Substitutions in a minibinder against a PIN family toxin

The starting design is a 65-residue minibinder with three helices: GKFYKLKLSKEEKELFEKYYKKLEEKLKGESPSIRKAMMYMFFKNAEMPELRKLFLEFLRELFAQ

Its target is a putative PIN family toxin from a toxin-antitoxin system of Betaproteobacteria: MPAVQVRHGGRRGAPAPAAGMSQPPVVVLDTNVVLDVFLFADPASQPVRDGLAEGRLDWIATPHMRNELERVLDYAQLVPRLAFYGLTPAAILQKFDRHARIVEPAPKIGFSCKDPDDQVFIDLAAAHRAQLLSKDRAVLCMRKRLAGLGVTVGTVLDTAAVDPAVLLPAR

Predicted starting complex, target first:
Amino acid sequence: MPAVQVRHGGRRGAPAPAAGMSQPPVVVLDTNVVLDVFLFADPASQPVRDGLAEGRLDWIATPHMRNELERVLDYAQLVPRLAFYGLTPAAILQKFDRHARIVEPAPKIGFSCKDPDDQVFIDLAAAHRAQLLSKDRAVLCMRKRLAGLGVTVGTVLDTAAVDPAVLLPAR
Amino acid sequence: GKFYKLKLSKEEKELFEKYYKKLEEKLKGESPSIRKAMMYMFFKNAEMPELRKLFLEFLRELFAQ
Repeated sequence: MPAVQVRHGGRRGAPAPAAGMSQPPVVVLDTNVVLDVFLFADPASQPVRDGLAEGRLDWIATPHMRNELERVLDYAQLVPRLAFYGLTPAAILQKFDRHARIVEPAPKIGFSCKDPDDQVFIDLAAAHRAQLLSKDRAVLCMRKRLAGLGVTVGTVLDTAAVDPAVLLPAR
Repeated sequence: GKFYKLKLSKEEKELFEKYYKKLEEKLKGESPSIRKAMMYMFFKNAEMPELRKLFLEFLRELFAQ
């Protein structure tokens, strides 16, 4: 059972399909950002929704992150938005399962987040040199340190990392 | 702290603070991460003016027991 036999892409020598083969940028989404994307339909999260639908983003998550979302959604019946729009917790989890690629947890990096529950998102983003989306101040305050590890941290998708032409206005 | 940077009437602010405390009590067995996500959802509903009155009515009936 070789440790290097990960079949999720993002490594050298993906075994299979040559189809669509440039590797999309890797993103890690904290739980509140997942809710913005799939529950609240926050306009600022539209680039994430579009990128996932079009195969332009590689969203990775661990089984623990899925379990956290599932537990949060057990309380979602207290939120009238679900009832008003006819959404269910199961529908949200289905969107998670459709779009997220489940990967193994990453080793802890040398920097600790004040919120230990967010450490797993930081560790995963560092291992994959991913863009980490979070609205948590404990994560955002580490932005410069995480940039040194190749992690772009922000509250919204950095479209320059996905489409550089967007950064060059006519003037 | 100050969870509300929203333009709320005095009565709305008092009601949201009251129901927020009741929700926190109901969630006391959950991890800080889950409680943070539920607090986020509460604010997302309160910040939406079109839903705000329905959300208060829902909270009133939920906790009227």

All structures and binding outcomes here are computed, and none has been checked by experiment.

The binder's second helix supplies most of the interface. Its Lys36 forms salt bridges with target Asp115, Asp118 and Asp136, and its Lys44 with target Asp42. Binder Ser33 hydrogen-bonds to target Glu68 and Asp117, and binder Tyr40 to target Asp36. Between these polar contacts, binder Ile34, Ala37, Met38 and Met41 cover a hydrophobic patch around target Val72, while the third helix rests on target Leu78 and Pro80. Each trial modifies the reference, meaning the best design so far.

Trial 1. What is the effect of E30K, F42Y and L54E on binding? Prediction: Neutral; binding is essentially unaltered. In the binder's loop, Lys30 still lies against target Tyr75 but lacks the glutamate's hydrogen bond. Binder Tyr42 makes no steady contact, Glu54 reaches target Phe84, and binder Lys44 adds a salt bridge to target Asp36. Gains and losses may cancel, and the starting design remains the reference.

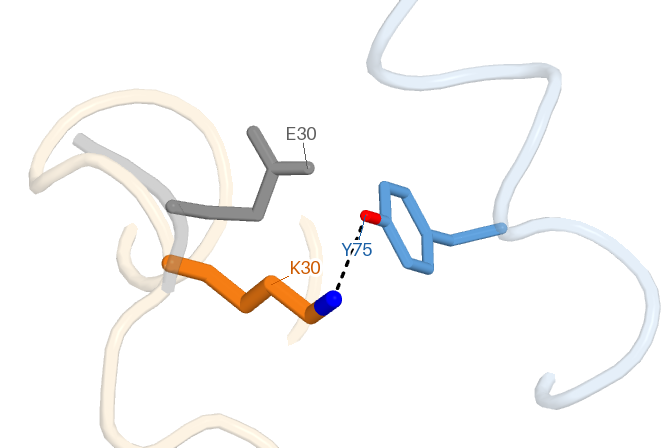
E30K beside target Tyr75, with the old side chain gray, the new one orange and the target blue. Dashes in these pictures mark polar contacts in a single prediction; only those that persist from model to model count as bonds in the text.

Trial 2. What happens to binding with E30I, K36I and M41V? Prediction: It likely goes down. The variant cannot be placed reliably, so only the old contacts offer clues. Isoleucine cannot reproduce binder Lys36's salt bridges, and valine has less reach than binder Met41 toward target Leu35, Phe40, Val72 and Val79. Either loss could contribute.

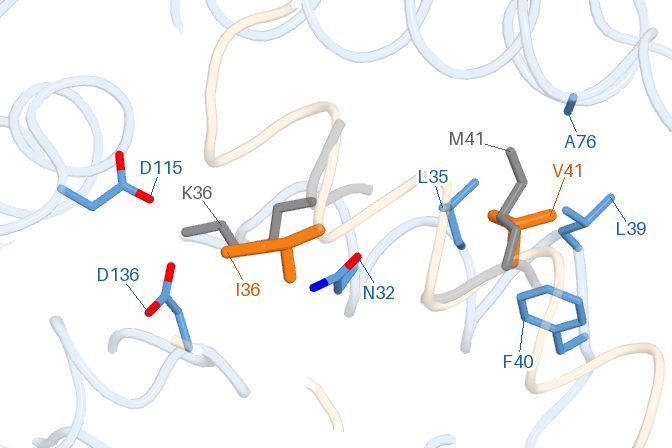
K36I and M41V, with target Leu35, Phe40, Asp115 and Asp136.

Trial 3. Do E30I and Y40R favour or disfavour binding? Prediction: They disfavour it. In the reference, binder Glu30 hydrogen-bonds to target Tyr75, and binder Tyr40 lies against target Asn32, Asp36 and Phe40. The new arrangement is uncertain, but a flexible, charged arginine may be a poor replacement for the ring.

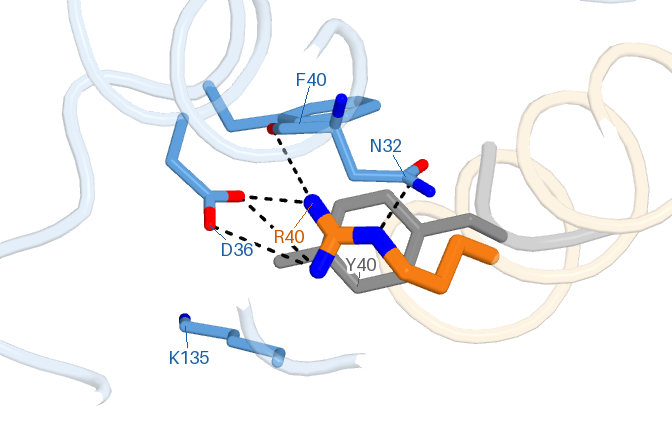
Y40R among target Asn32, Asp36, Phe40 and Lys135.

Trial 4. Do L27I and Y40D disrupt association with the target? Prediction: Yes, association is disrupted. No dependable pose emerges. Aspartate removes binder Tyr40's ring and may be repelled by target Asp36, its former hydrogen-bond partner. L27I also reshapes a first-helix contact with target Tyr75, so the cause is not isolated.

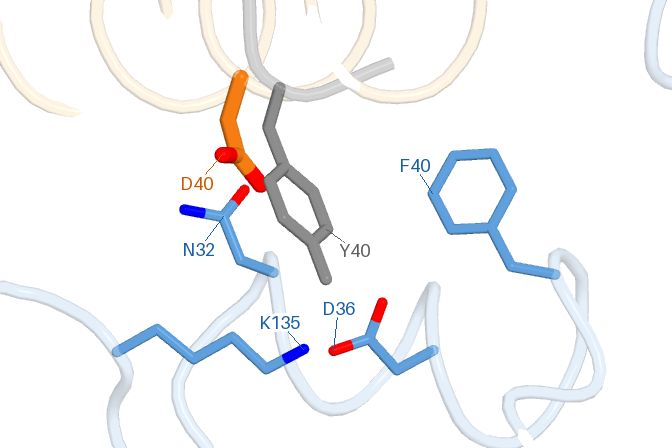
Y40D with target Asn32, Asp36, Phe40 and Lys135.

Trial 5. What do K26H and Y40W do to binding? Prediction: They weaken it. The variant's position is unresolved, but binder Lys26 has no steady contact to lose, which points tentatively to Y40W. Tryptophan is bulkier than tyrosine and lacks its hydroxyl, suggesting that an aromatic ring alone is not enough beside target Asp36.

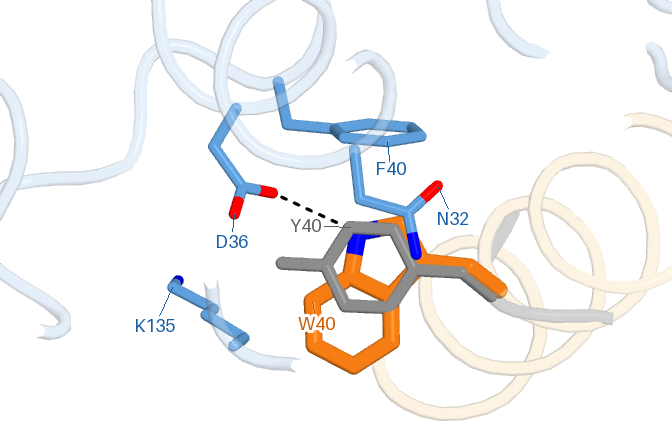
Y40W near target Asn32, Asp36, Phe40 and Lys135.

Trial 6. Do E30Q, K36R and L54M make this a better binder? Prediction: No, it is about the same. Binder Gln30 keeps the hydrogen bond to target Tyr75, and binder Arg36 keeps the lysine's salt bridges, so either positive side chain seems to suit the target's aspartates. Binder Met54 adds contact with target Phe84, with no evident overall benefit. The reference stands.

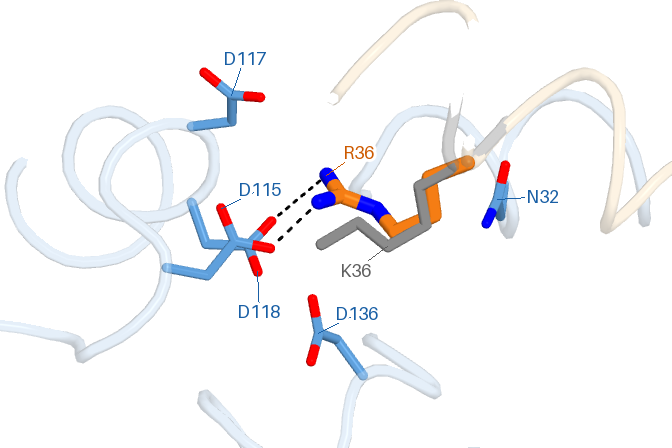
K36R with target Asp115, Asp117, Asp118 and Asp136.

Trial 7. How do S33H, M41E and K44L affect binding? Prediction: Very unfavourably; binding suffers greatly. Without a trustworthy pose, the reasons are inferred. Binder Glu41 would bring a charge into the hydrophobic patch, Leu44 cannot form a salt bridge with target Asp42, and histidine may not fit where binder Ser33 bonds to target Glu68.

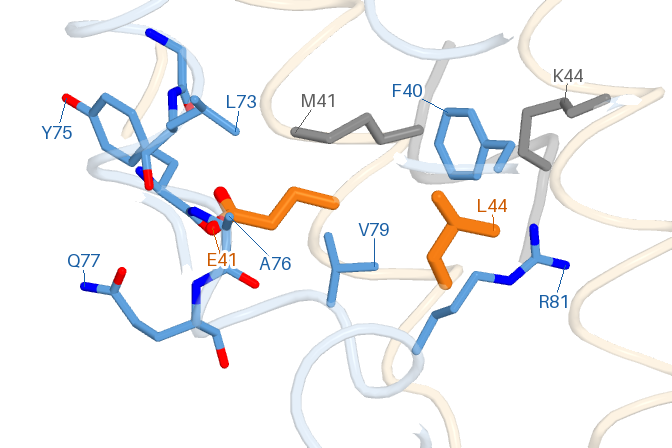
M41E and K44L laid onto the reference pose, with target Phe40, Val72, Val79 and Arg81.

Trial 8. What becomes of binding with E30K, K44L and F55L? Prediction: It likely drops. The new contacts are unclear, but K44L removes the charge that pairs with target Asp42, and F55L removes the third-helix ring that rests on target Pro80. E30K also appears in the neutral first trial, making the other two likelier causes.

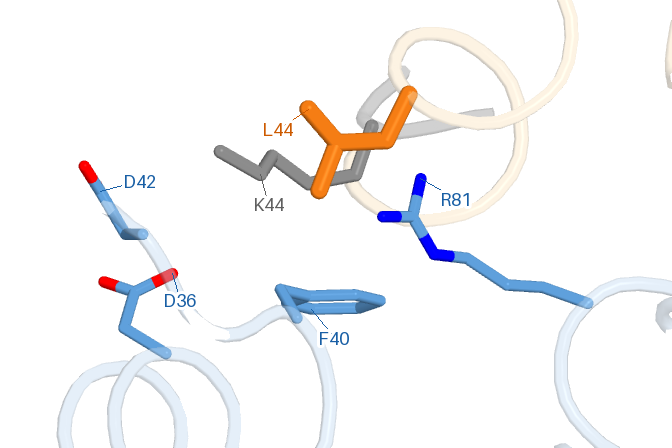
K44L beside target Asp36, Phe40, Asp42 and Arg81.

Trial 9. Is binding favoured or disfavoured by M38I, F42Y and L54E? Prediction: It is favoured. Binder Ile38 touches target Val72 and Tyr75 as methionine does, while binder Tyr42 and Glu54 make no steady contact. Binder Lys44 gains a salt bridge to target Asp36, and binder Phe58 leaves target Pro80. Since trial 1 shares F42Y and L54E, the stiffer isoleucine may be helping, though that trial's E30K clouds the comparison. All three substitutions enter the reference.

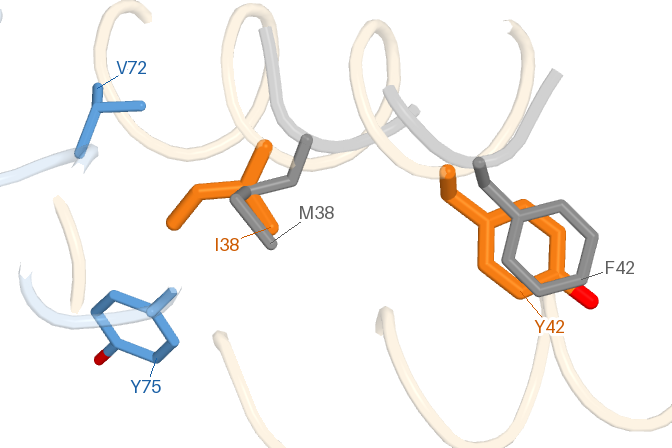
M38I and F42Y, with target Val72 and Tyr75.

Trial 10. Do M41Y, M48W and F58D disrupt association? Prediction: Yes, severely. The binder finds no convincing placement. Tyrosine may crowd the hydrophobic site of binder Met41, tryptophan enlarges a loop residue lying against target Arg81, and aspartate cannot replace binder Phe58's broad contact with target Gln77 and Leu78.

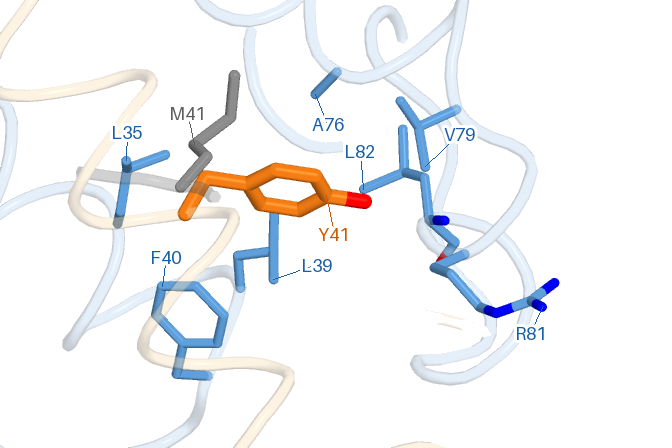
M41Y among target Leu35, Leu39, Phe40 and Val79.

Trial 11. What do Y40E, M41L and K44Y do to binding? Prediction: They weaken it greatly. In the reference, binder Tyr40 hydrogen-bonds to target Asp36 and Lys135, and binder Lys44 pairs with target Asp36 and Asp42. The variant's pose is doubtful, but adding a negative charge and removing a positive one probably suits these acids badly. Branched leucine may also fit less well than binder Met41.

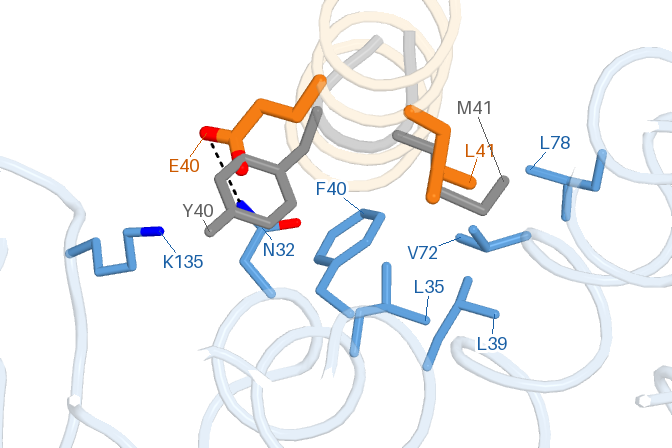
M41L and Y40E, with target Asn32, Leu35, Phe40 and Lys135.

Trial 12. Do K36Y, A37M and M41L make a better binder? Prediction: No, a far worse one. No reliable complex is available to separate the causes. K36Y removes the charge facing the target's aspartate cluster, A37M puts a long side chain where a methyl group meets target Val72, and M41L again alters the hydrophobic contact.

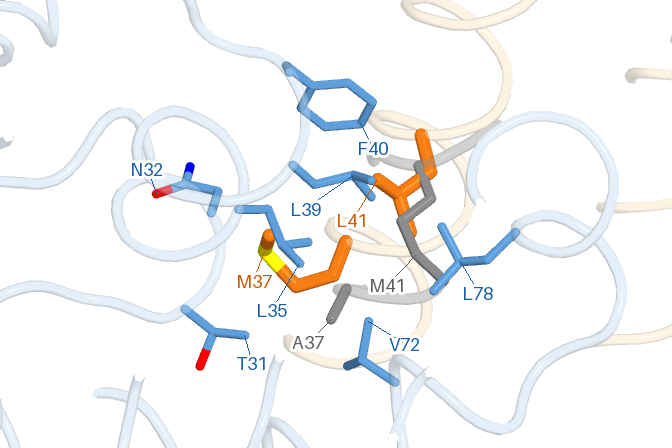
M41L and A37M, with target Thr31, Leu35, Phe40 and Val72.

Trial 13. What effect do E30W and I38R have on binding? Prediction: A strongly unfavourable one. The geometry is uncertain, but arginine would bring a charge to where binder Ile38 covers target Val72 and Tyr75. Tryptophan also forfeits the salt bridge that binder Glu30 makes with target Arg71 in this reference.

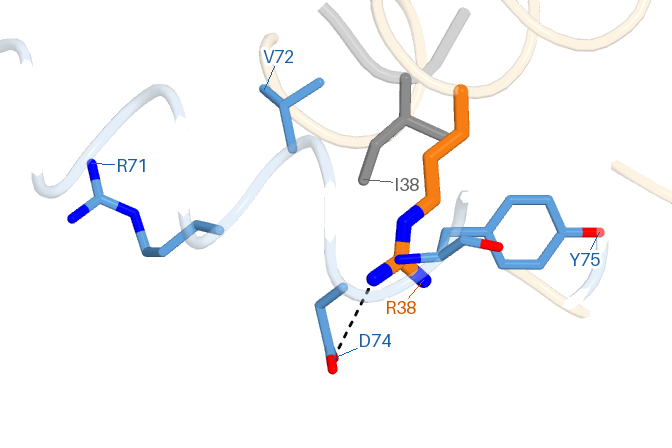
I38R near target Arg71, Val72, Asp74 and Tyr75.

Trial 14. What happens to binding with A37E, Y40M and F58Y? Prediction: It likely falls. Binder Glu37 gains a hydrogen bond to target Asn32 but sits near target Asp30, where like charges probably repel. Binder Met40 and Tyr58 hold none of their predecessors' contacts, and binder Met41 loses target Val79.

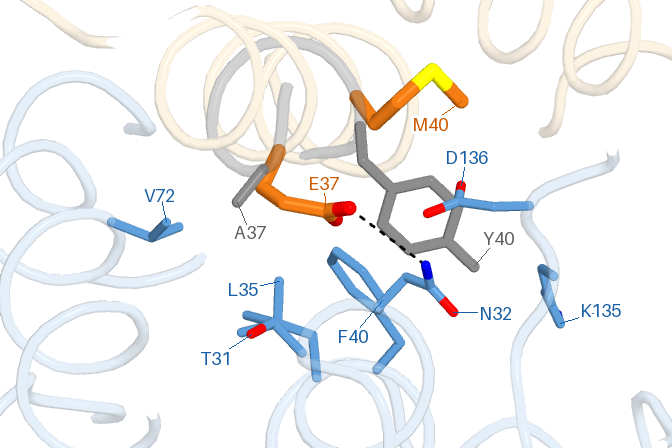
A37E and Y40M, with target Thr31, Asn32, Val72 and Lys135.

Trial 15. Do E30K, N45S and F55Q favour or disfavour binding? Prediction: They do neither. Binder Lys30 stays against target Tyr75 without the glutamate's polar bonds. Binder Ser45 loses the asparagine's contact with target Val79, and binder Gln55 leaves target Pro80, only grazing Leu78 and Val79. New contacts, such as binder Met48 with target Phe40, may compensate. The reference is unchanged.

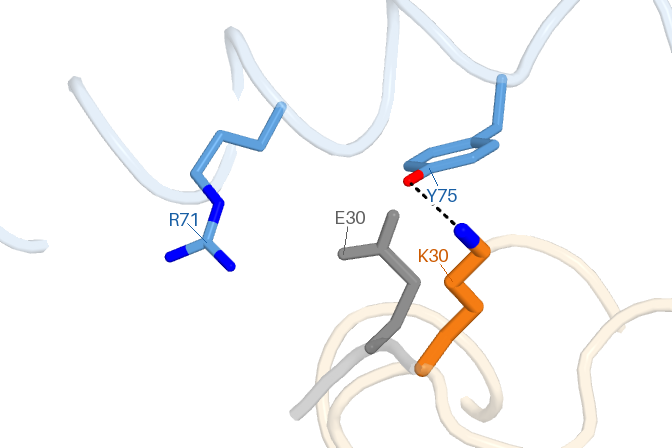
E30K with target Arg71 and Tyr75.

Trial 16. Do E30K, N45S and E61K disrupt association? Prediction: No, association is strongly promoted. Binder Lys30 lies on target Tyr75, binder Ser45 just brushes target Val79, and binder position 61 has no steady contact before or after. The pose shifts, letting binder Tyr19 hydrogen-bond to the backbone of target Leu78 and moving binder Leu27 onto that leucine. The contrast with trial 15 suggests that keeping binder Phe55, adding a positive charge with E61K, or both, matters, though the contacts do not explain so large a gain. This variant becomes the reference.

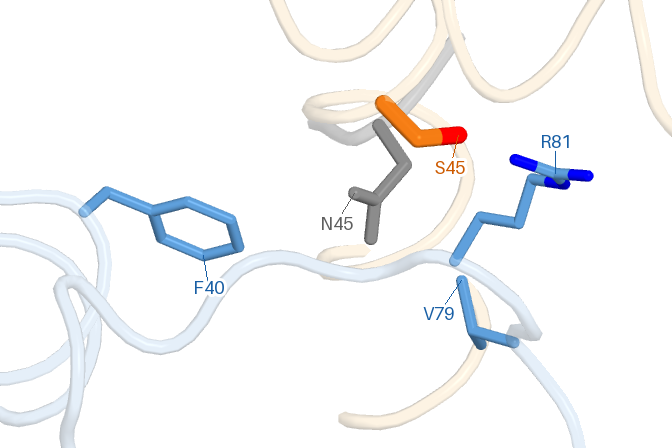
N45S beside target Phe40, Val79 and Arg81.

Trial 17. What do K36Y, Y42Q and F55L do to binding? Prediction: They weaken it sharply. Binder Tyr36 touches target Asn32 and Asp136 and hydrogen-bonds to the backbone of target Lys135, probably a poor exchange for the lysine's salt bridges. As the pose shifts, binder Gln42 loses target Val79, binder Leu55 moves to target Arg81, and the first helix lets go of target Leu78.

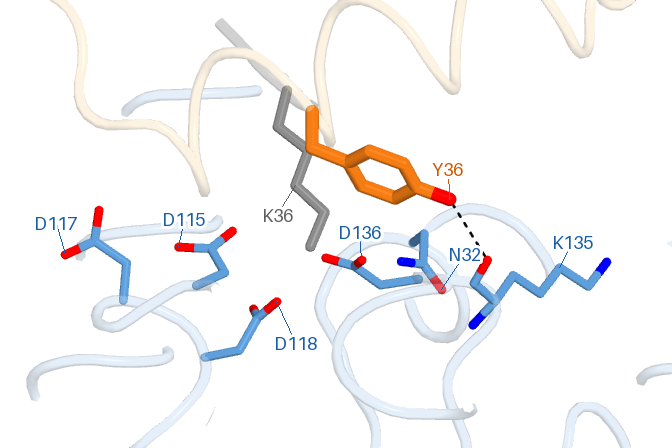
K36Y among target Asn32, Asp115, Asp118, Lys135 and Asp136.

Trial 18. Do Y4D and A37S make this a better binder? Prediction: Yes, they do. Binder Ser37 keeps alanine's contact with target Val72 and adds a hydrogen bond to target Asn32, without the bulk or charge of the glutamate in trial 14. In the shifted pose, binder Met41 gains target Val72 and Tyr75, while binder Tyr19 loses its hydrogen bond. Binder position 4 makes no steady contact either way, so A37S is the likelier cause, though it is not tested alone. Both substitutions are kept.

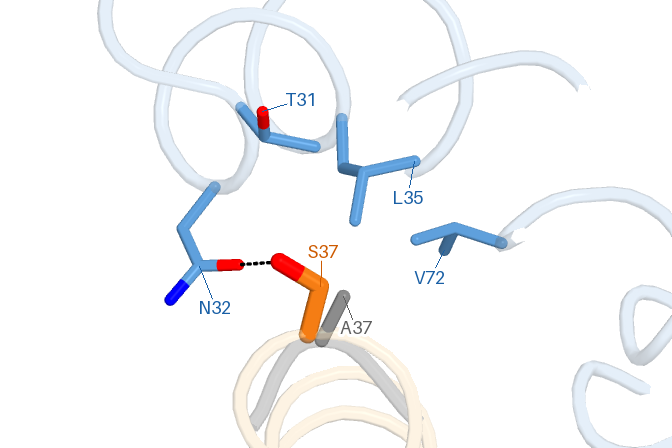
A37S with target Thr31, Asn32, Leu35 and Val72.

The best design comes from trial 18, carries Y4D, E30K, A37S, M38I, F42Y, N45S, L54E and E61K, and is predicted to bind far better than the start, with a confidently modelled interface: GKFDKLKLSKEEKELFEKYYKKLEEKLKGKSPSIRKSIMYMYFKSAEMPELRKEFLEFLRKLFAQ

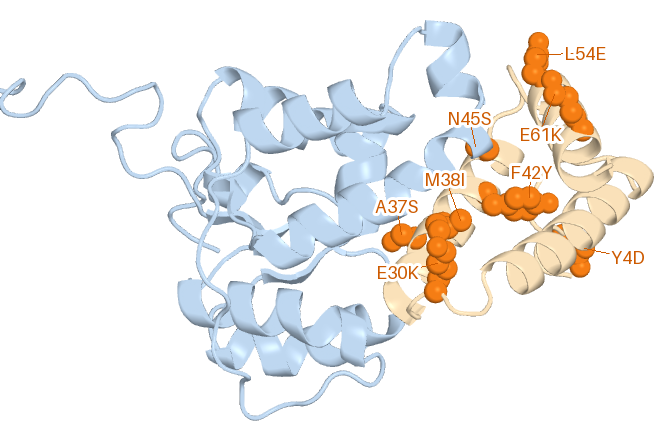
The final complex, with the target pale blue, the binder pale orange and side chains that differ from the start as orange spheres.

What does this target want from a binder? The predictions favour a second helix that combines positive charges with a close hydrophobic fit. They favour lysine or arginine at binder position 36 for target Asp115, Asp118 and Asp136, and lysine at binder position 44 for target Asp36 and Asp42. Binder Tyr40 supplies both a ring and a hydroxyl, while small serines at binder positions 33, 37 and 45 hydrogen-bond to target Glu68, Asn32 and the Leu78 backbone. Binder Ile34, Ile38 and Met41 cover the patch around target Val72, and binder Phe55 and Phe58 extend the interface over target Gln77, Leu78 and Pro80.

On the binder, the predictions argue against removing the charge at 36 or 44, replacing Tyr40 or Met41, putting a large side chain at 37, or putting a charge at 38. Because every trial combines substitutions, these preferences remain inferences about individual positions.